An antibody approaching this site faces a surface crowded with aspartate and glutamate, with a few hydrophobic side chains exposed on its helices. Burying those carboxylates costs them their water, so a binder has to offer polar partners while also fitting the nonpolar patches. The target is an Antitoxin Xre/MbcA/ParS-like toxin-binding domain-containing protein from Alphaproteobacteria. All structures and binding outcomes here are computed predictions, and none comes from an experiment.

Target sequence: MTEEEITAILGPVDEILIAEINQTGATSEELAEAWAWLNADEALINEGRPHPSGRVGALVEILESIEPDPDA

Starting antibody Fv: VH: QVQLVQSGGGVVQPGRSLKLSCLASGYIKTIRKLNWVKQRPGRGLEWIGRIDLKKKTIHYNQDFKDRFTISRDKSKNTLYLQMNSLRPEDTAVYYCARELADFFQDWGQGTLVTVSS VL: DIQMTQSPSTLSASVGDRVTITCKASENIYDDLSWYQQKPGKAPKLLIYGADDLQTGVPSRFSGSGSGTDFTLTISSLQPDDFATYYCGQSDDSSSTFGQGTKVEVK

Predicted starting complex, target first:
């Protein structure tokens, strides 16, 4: 994916995150699905499983690892 | 893009202790789960334990729980395995591995531990 | 803990053969299965995750299939570089387990 494709989904991100995302080999659809998992409880309800899998699961964890935790 | 470099192995007598190190480098911001894995000569892979840096939890294989301790030094980006009361059957190569989702994507080169009288 | 059972333990094959390795989980793991390749003196290398997703840089002759409890790794046309030991693995929140390994060796 290009930087523009990634920023269209995630908003501004640094070059290191772009490289990590692209190492997964993920499509823009998979990145958008991962973003949906982070932002909506619907992803958990829709599959009846505890977490996303495959490339989507990898992307979710990458994105979770860099999220600030202001309430922790 | 994550590199894991291991150290701390060697030959020790039974009953002694040894502390293994695993230095993480590269894109370390995305490292969340790190694991230790044992492989005896000519044998398969045996999971020892996992640290989850976001949940701040540590889980162990029950076979190792009473003798092995996993810890981390945040300032050095280093994972440790403290091995106590070593036995001849602990002779193995020990790997650290970075876990993404539910699979081990990045592996250290392995550290040989030999427990011999 | 979830037990992972691989078969066969050893497989003799020739270059060009279609190779099939199976892995069975003791309970439902959905598609949360990974496959690893290991050569002597080397660390394991991830081949497949999510049962059927190929890791970047892994040749397309490798494929995975299955869900639930029964999984398969297939090498469509064995190459000299593919003689190695293969492991399946699974992780949940509290533990990880590997199959006992399958050695693919020259016939």
């Amino acid at each position: 994916m290009t930087e523009e494709e990634i920023t269209a989904i995630l908003g501004p991100v640094d070059e290191i995150l772009i490289a990590e995302i692209n190492q997964t080999g993920a499509t823009s659809e998979e990145l958008a699905e991962a973003w949906a998992w982070l932002n909506a409880d619907e992803a958990l309800i829709n599959e009846g499983r505890p977490h996303p899998s495959g490339r989507v699961g990898a992307l979710v964890e990458i994105l979770e690892s860099i999220e600030p935790d202001p309430d922790a | 893009q994550v590199q894991l470099v291991q150290s701390g192995g060697g030959v020790v007598q039974p009953g002694r202790s040894l502390k293994l190190s695993c230095l993480a480098s590269g894109y370390i911001k995305t490292i969340r789960k790190l694991n230790w894995v044992k492989q005896r000569p000519g044998r398969g892979l045996e999971w020892i334990g996992r640290i989850d840096l976001k949940k701040k939890t540590i889980h162990y294989n029950q076979d190792f729980k009473d003798r092995f301790t996993i810890s981390r030094d945040k300032s050095k980006n280093t994972l440790y395995l403290q091995m106590n009361s070593l036995r001849p059957e602990d002779t193995a190569v020990y790997y650290c591995a970075r876990e993404l989702a539910d699979f081990f994507q990045d592996w250290g080169q392995g550290t040989l531990v030999t427990v011999s009288s | 803990d979830i037990q992972m059972t691989q078969s066969p333990s050893t497989l003799s094959a020739s270059v060009g053969d279609r190779v099939t390795i199976t892995c069975k989980a003791s309970e439902n793991i959905y598609d949360d299965l990974s496959w690893y390749q290991q050569k002597p003196g080397k660390a394991p290398k991830l081949l497949i995750y999510g049962a059927d997703d190929l890791q970047t840089g892994v040749p397309s002759r490798f494929s995975g299939s299955g869900s639930g409890t029964d999984f398969t790794l297939t090498i469509s046309s064995l190459q000299p570089d593919d003689f190695a030991t293969y492991y399946c693995g699974q992780s949940d929140d509290s533990s990880s387990t590997f199959g006992q390994g399958t050695k693919v060796e020259v016939k």

Antibody residues are marked HC (heavy chain) or LC (light chain) and numbered sequentially along each; unmarked residues are the target's. The starting design, which has no reliable modelled pose, is the first running best.

## Round 1

HC lysine 29 to arginine in CDR-H1 comes with arginine 98 to lysine and alanine 101 to glutamate in CDR-H3. The old residues have no assignable contacts. Predicted affinity decreases. The pose stays uncertain, leaving the cause unknown.

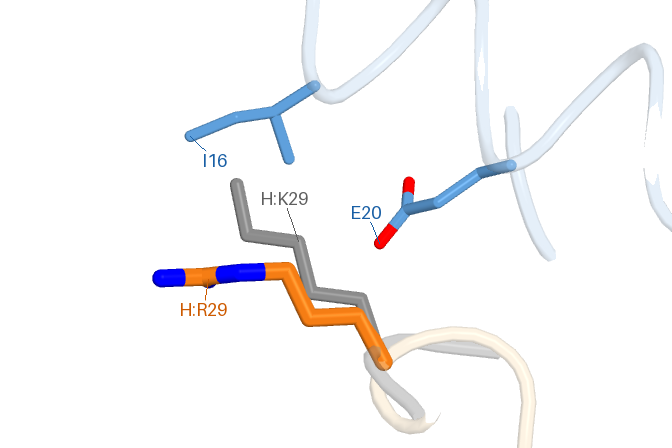
HC lysine 29 to arginine near Ile16 and Glu20, with the old binder overlaid on the new pose: old side chain gray, new orange, target residues blue. Only one of the repeated predictions is pictured each time, with dashes for its possible hydrogen bonds; the text follows the consensus of the predictions, so the two can differ.

## Round 2

HC lysine 29 to tyrosine, alone, replaces a charge of unknown contacts with an aromatic ring. This is predicted to impair binding, and no dependable pose emerges to explain why.

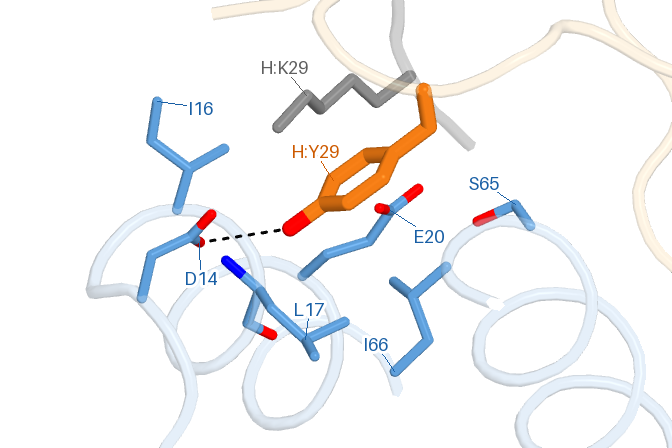
HC lysine 29 to tyrosine beside Asp14, Ile16, Leu17 and Ile66.

## Round 3

HC glutamate 99 to leucine and alanine 101 to proline alter CDR-H3, whose contacts are undefined. Predicted binding is reduced. Proline restricts the backbone, but without a settled pose neither mutation can be blamed.

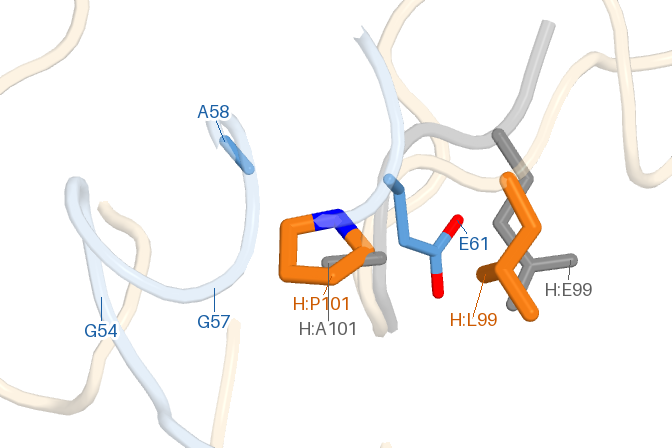
HC glutamate 99 to leucine and alanine 101 to proline near Ala58 and Glu61.

## Round 4

HC tyrosine 27 to phenylalanine (CDR-H1) and leucine 100 to histidine (CDR-H3) replace residues with no established partners. The modelled interaction gets weaker, and the geometry remains too uncertain to interpret.

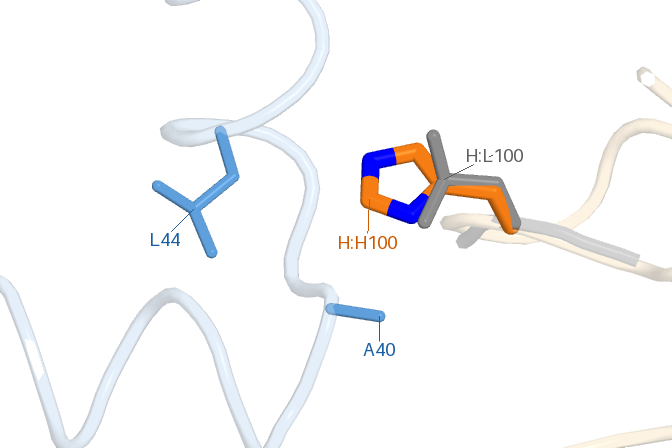
HC leucine 100 to histidine near Ala40 and Leu44, with the old binder overlaid on the new pose.

## Round 5

HC threonine 57 to glutamate and aspartate 102 to serine move a negative charge from CDR-H3 to CDR-H2; neither old residue has known contacts. Predicted binding is essentially unchanged. The pose is still unresolved, and the starting design stays.

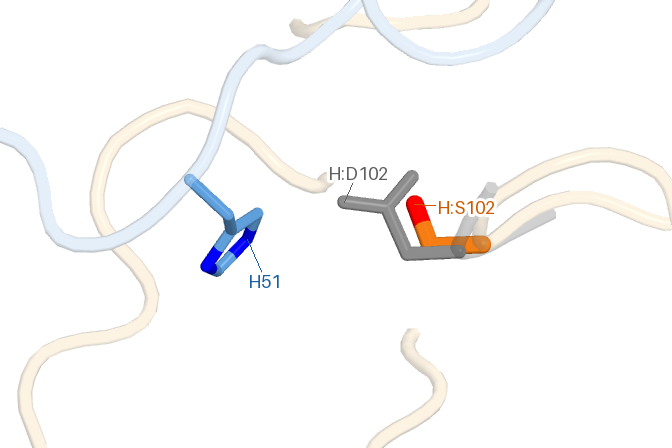
HC aspartate 102 to serine near His51.

## Round 6

HC lysine 29 to tyrosine returns, with HC threonine 30 to serine and, in CDR-L2, LC aspartate 53 to valine. None of the old residues can be reliably placed. Predicted affinity increases, and all three mutations enter the running best.

A credible pose appears. HC Tyr29 hydrogen-bonds to Asp14, lies against Asp14, Ser65 and Ile66, and makes a backbone hydrogen bond with Ser65. HC Ser30 hydrogen-bonds to Glu20, and LC Val53 rests on Arg55. Since the tyrosine alone was unfavorable, it apparently needs one or both companions.

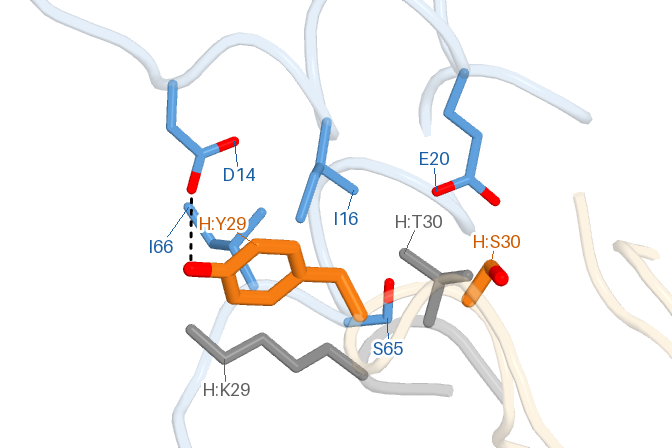
HC lysine 29 to tyrosine and threonine 30 to serine near Asp14, Glu20 and Ile66, with the old binder overlaid on the new pose.

## Round 7

HC leucine 100 to valine shortens a side chain touching Ala58, Glu61 and Ile62. Predicted affinity decreases sharply, and the pose becomes unreliable. Valine probably cannot reach across this stretch of helix.

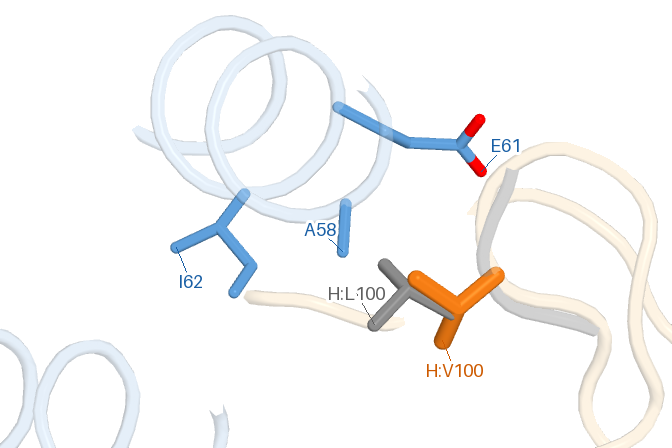
HC leucine 100 to valine, overlaid on the earlier pose by Ala58, Glu61 and Ile62.

## Round 8

HC tyrosine 27 to glutamate replaces a ring resting on Ile16, while LC tyrosine 30 to phenylalanine alters a CDR-L1 residue with no consistent contact. The pair is predicted to be very harmful, and no trustworthy pose remains. A carboxylate near hydrophobic Ile16 and acidic Glu20 is the likelier cause, though it is not tested separately.

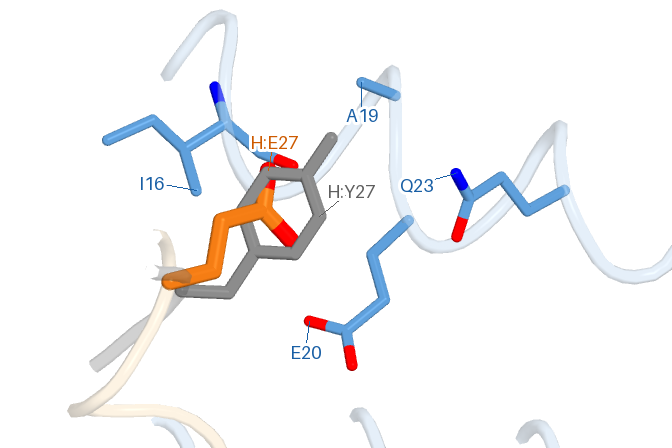
HC tyrosine 27 to glutamate, overlaid on the earlier pose by Ile16, Glu20 and Gln23.

## Round 9

HC glutamate 99 to leucine is paired with LC tyrosine 49 to phenylalanine, in the framework. The glutamate grazes Glu61, and the tyrosine lies against Gly54 and Arg55. The modelled interaction gets much stronger, and both mutations join the running best.

The new residues keep the same contacts. Elsewhere, HC Ile28 and HC Tyr29 gain backbone hydrogen bonds with Glu20 and HC Tyr27 meets Gln23, while HC Leu100 leaves Ile62 and LC Thr56 loses its bond to the Gln23 backbone. Less charge repulsion near Glu61 may contribute, but the credit cannot be divided, and HC Leu99 was also part of the unfavorable round 3.

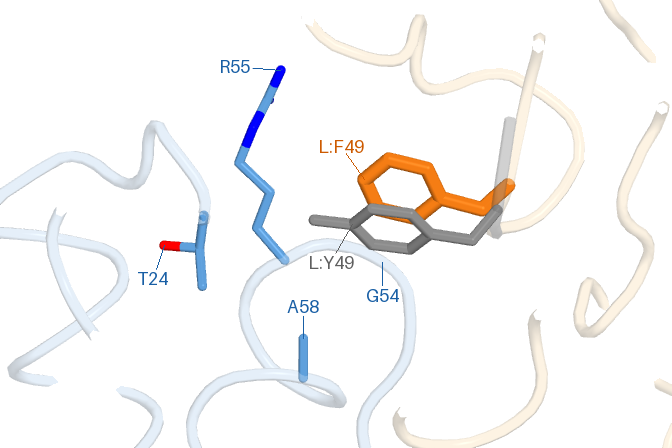
LC tyrosine 49 to phenylalanine beside Gly54 and Arg55.

## Round 10

HC serine 30 to arginine and phenylalanine 103 to valine replace, respectively, a hydrogen-bond partner of Glu20 and a CDR-H3 ring on Ala58. Predicted binding is greatly reduced, with no reliable pose. Arginine may be too bulky despite its complementary charge, or valine too small to cover Ala58.

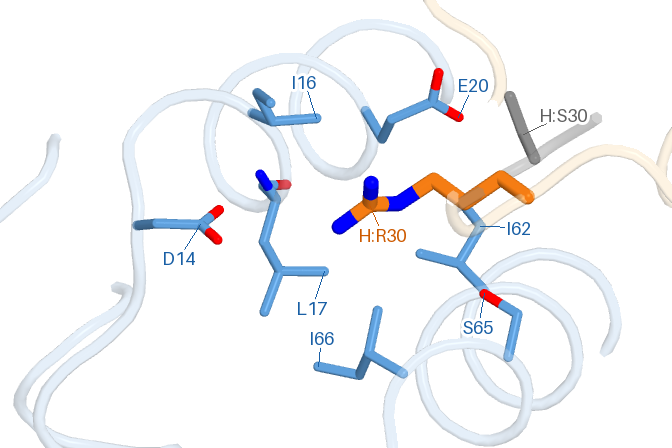
HC serine 30 to arginine among Leu17, Glu20 and Ile62.

## Round 11

HC tyrosine 29 to lysine restores the original residue. The tyrosine contacts Asp14, Ile16, Leu17, Glu20, Ser65 and Ile66, hydrogen-bonding to Asp14 and, through backbone, with Glu20 and Ser65. The reversal is predicted to impair binding.

Lysine retains only Ile66, and HC Ile28 and HC Ser30 lose their backbone bonds with Glu20. New salt bridges, HC Lys56 to Asp71 and HC Arg98 to Glu20, do not compensate. In this background, the ring's broad coverage seems worth more than a positive charge.

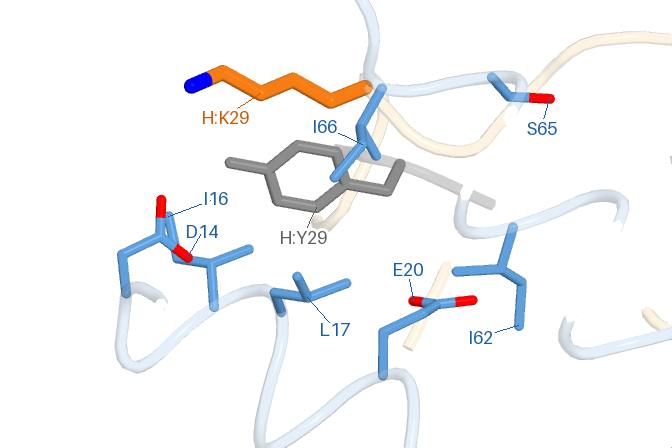
HC tyrosine 29 to lysine among Asp14, Ile16, Leu17 and Ile66.

## Round 12

HC alanine 101 to serine adds a hydroxyl to a residue whose backbone hydrogen-bonds to Glu61. The mutation is predicted to be harmless but brings no clear gain, so alanine stays. The bond persists, as expected when the side chain takes no part in it.

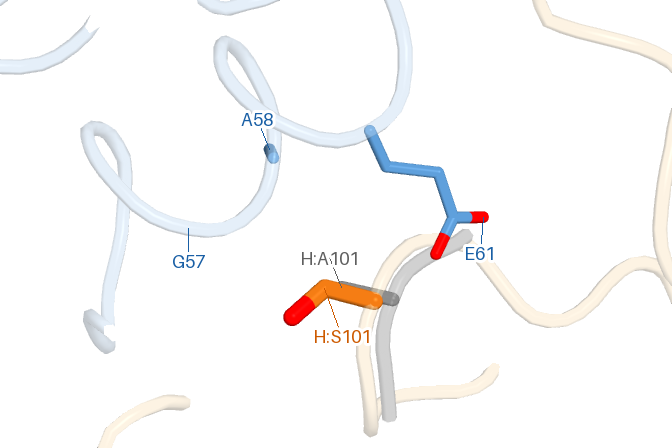
HC alanine 101 to serine near Ala58 and Glu61.

## Round 13

HC tyrosine 29 to asparagine removes the ring spanning Asp14 to Ile66, and HC lysine 56 to threonine removes a CDR-H2 salt bridge partner of Asp69. Predicted affinity decreases. The asparagine only brushes Ser65 and Ile66, the threonine finds no lasting partner, and CDR-H1 loses backbone bonds with Glu20. Lost coverage and lost charge pairing could both matter.

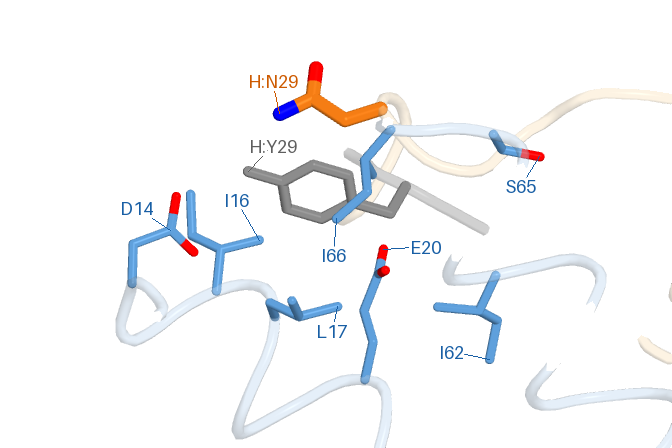
HC tyrosine 29 to asparagine among Asp14, Ser65 and Ile66.

## Round 14

HC tyrosine 27 to valine shrinks a residue that leans on Glu20 and Gln23 and hydrogen-bonds to the latter. Predicted binding is improved, making this the running best.

Valine sits on Ile16. HC Ile28 trades its backbone bond with Glu20 for packing, HC Ser30 reaches Ile62, and HC Tyr29 loses its Glu20 packing and backbone bond with Ser65. A compact hydrophobic group plausibly suits Ile16 and lets the loop settle.

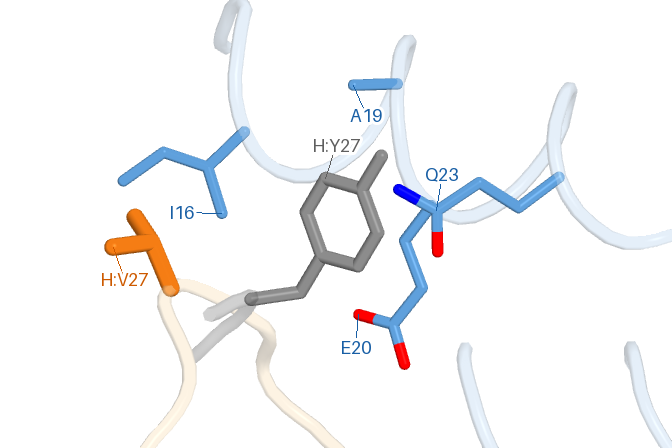
HC tyrosine 27 to valine near Ile16, Glu20 and Gln23.

## Round 15

HC tyrosine 29 to lysine, HC serine 30 to threonine and LC phenylalanine 49 to tyrosine are all reversions. Beforehand, the tyrosine spans Asp14 to Ile66, the serine bonds to Glu20 and touches Ile62, and the phenylalanine covers Gly54 and Arg55. The modelled interaction gets far weaker.

Lysine merely skims Asp14, Ser65 and Ile66, threonine touches Glu20 without hydrogen bonds, and LC Tyr49 keeps the same partners. Salt bridges from HC Arg98 to Glu20 and LC Asp31 to Arg49 appear, but the loosened CDR-H1 probably outweighs them.

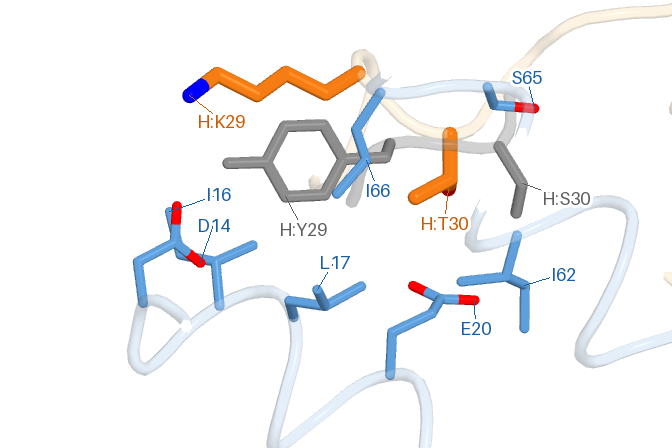
HC tyrosine 29 to lysine and serine 30 to threonine near Asp14, Glu20 and Ile66.

## Round 16

HC isoleucine 28 to threonine makes a residue lying against Glu20 smaller and polar. This is predicted to be harmful. Threonine does hydrogen-bond to Glu20, but that bond may not repay the lost packing and the cost of displacing water.

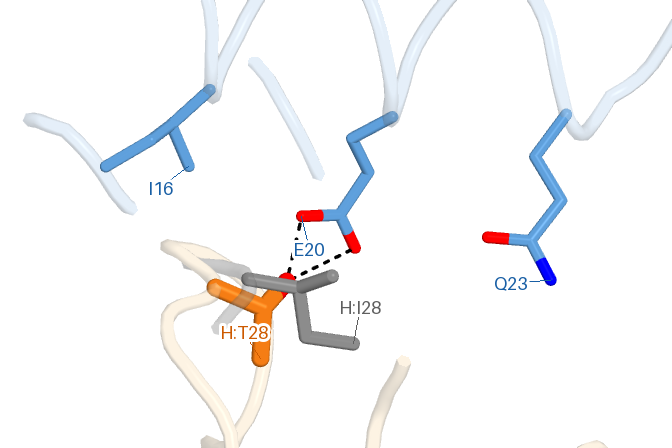
HC isoleucine 28 to threonine near Ile16, Glu20 and Gln23.

## What the target wants

The best design is that of round 14, carrying HC Val27, Tyr29, Ser30 and Leu99 with LC Phe49 and Val53. Its predicted binding is far better than the start's, though confidence in the interface is only moderate.

Final sequence: VH: QVQLVQSGGGVVQPGRSLKLSCLASGVIYSIRKLNWVKQRPGRGLEWIGRIDLKKKTIHYNQDFKDRFTISRDKSKNTLYLQMNSLRPEDTAVYYCARLLADFFQDWGQGTLVTVSS VL: DIQMTQSPSTLSASVGDRVTITCKASENIYDDLSWYQQKPGKAPKLLIFGADVLQTGVPSRFSGSGSGTDFTLTISSLQPDDFATYYCGQSDDSSSTFGQGTKVEVK

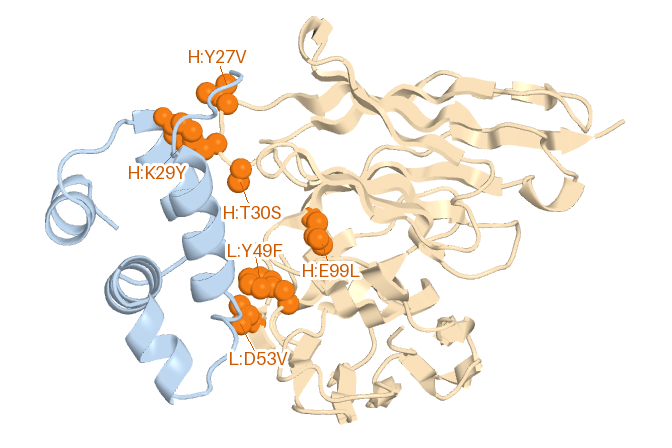
The final complex, with the target pale blue, the binder pale orange and side chains that differ from the start as orange spheres.

The predictions favor a closely fitted CDR-H1: a small hydrophobe at HC 27 for Ile16, isoleucine at HC 28 against Glu20, and tyrosine at HC 29 covering Ile16, Leu17 and Ile66 while bonding to Asp14. That tyrosine is favorable only in a supporting background, which here includes a small hydroxyl at HC 30 for Glu20.

In CDR-H3, they favor leucine's reach at HC 100 over Ala58 and Glu61, while HC 101 bonds through its backbone and accepts alanine or serine. HC Phe103 on Ala58, neutral HC Leu99, and nonpolar LC Phe49 and LC Val53 against Arg55 are supported only by combined mutations. Modelled salt bridges complete the interface: HC Arg32 to Glu64, HC Lys33 to Glu61, and HC Lys56 to Asp69 and Asp71.

The predictions argue against shortening HC 100, making HC 28 polar or giving up the HC 29 ring once it is seated, and less certainly against acid at HC 27 or bulk at HC 30. Even on this acidic surface, extra salt bridges and hydrogen bonds are not predicted to make up for lost packing.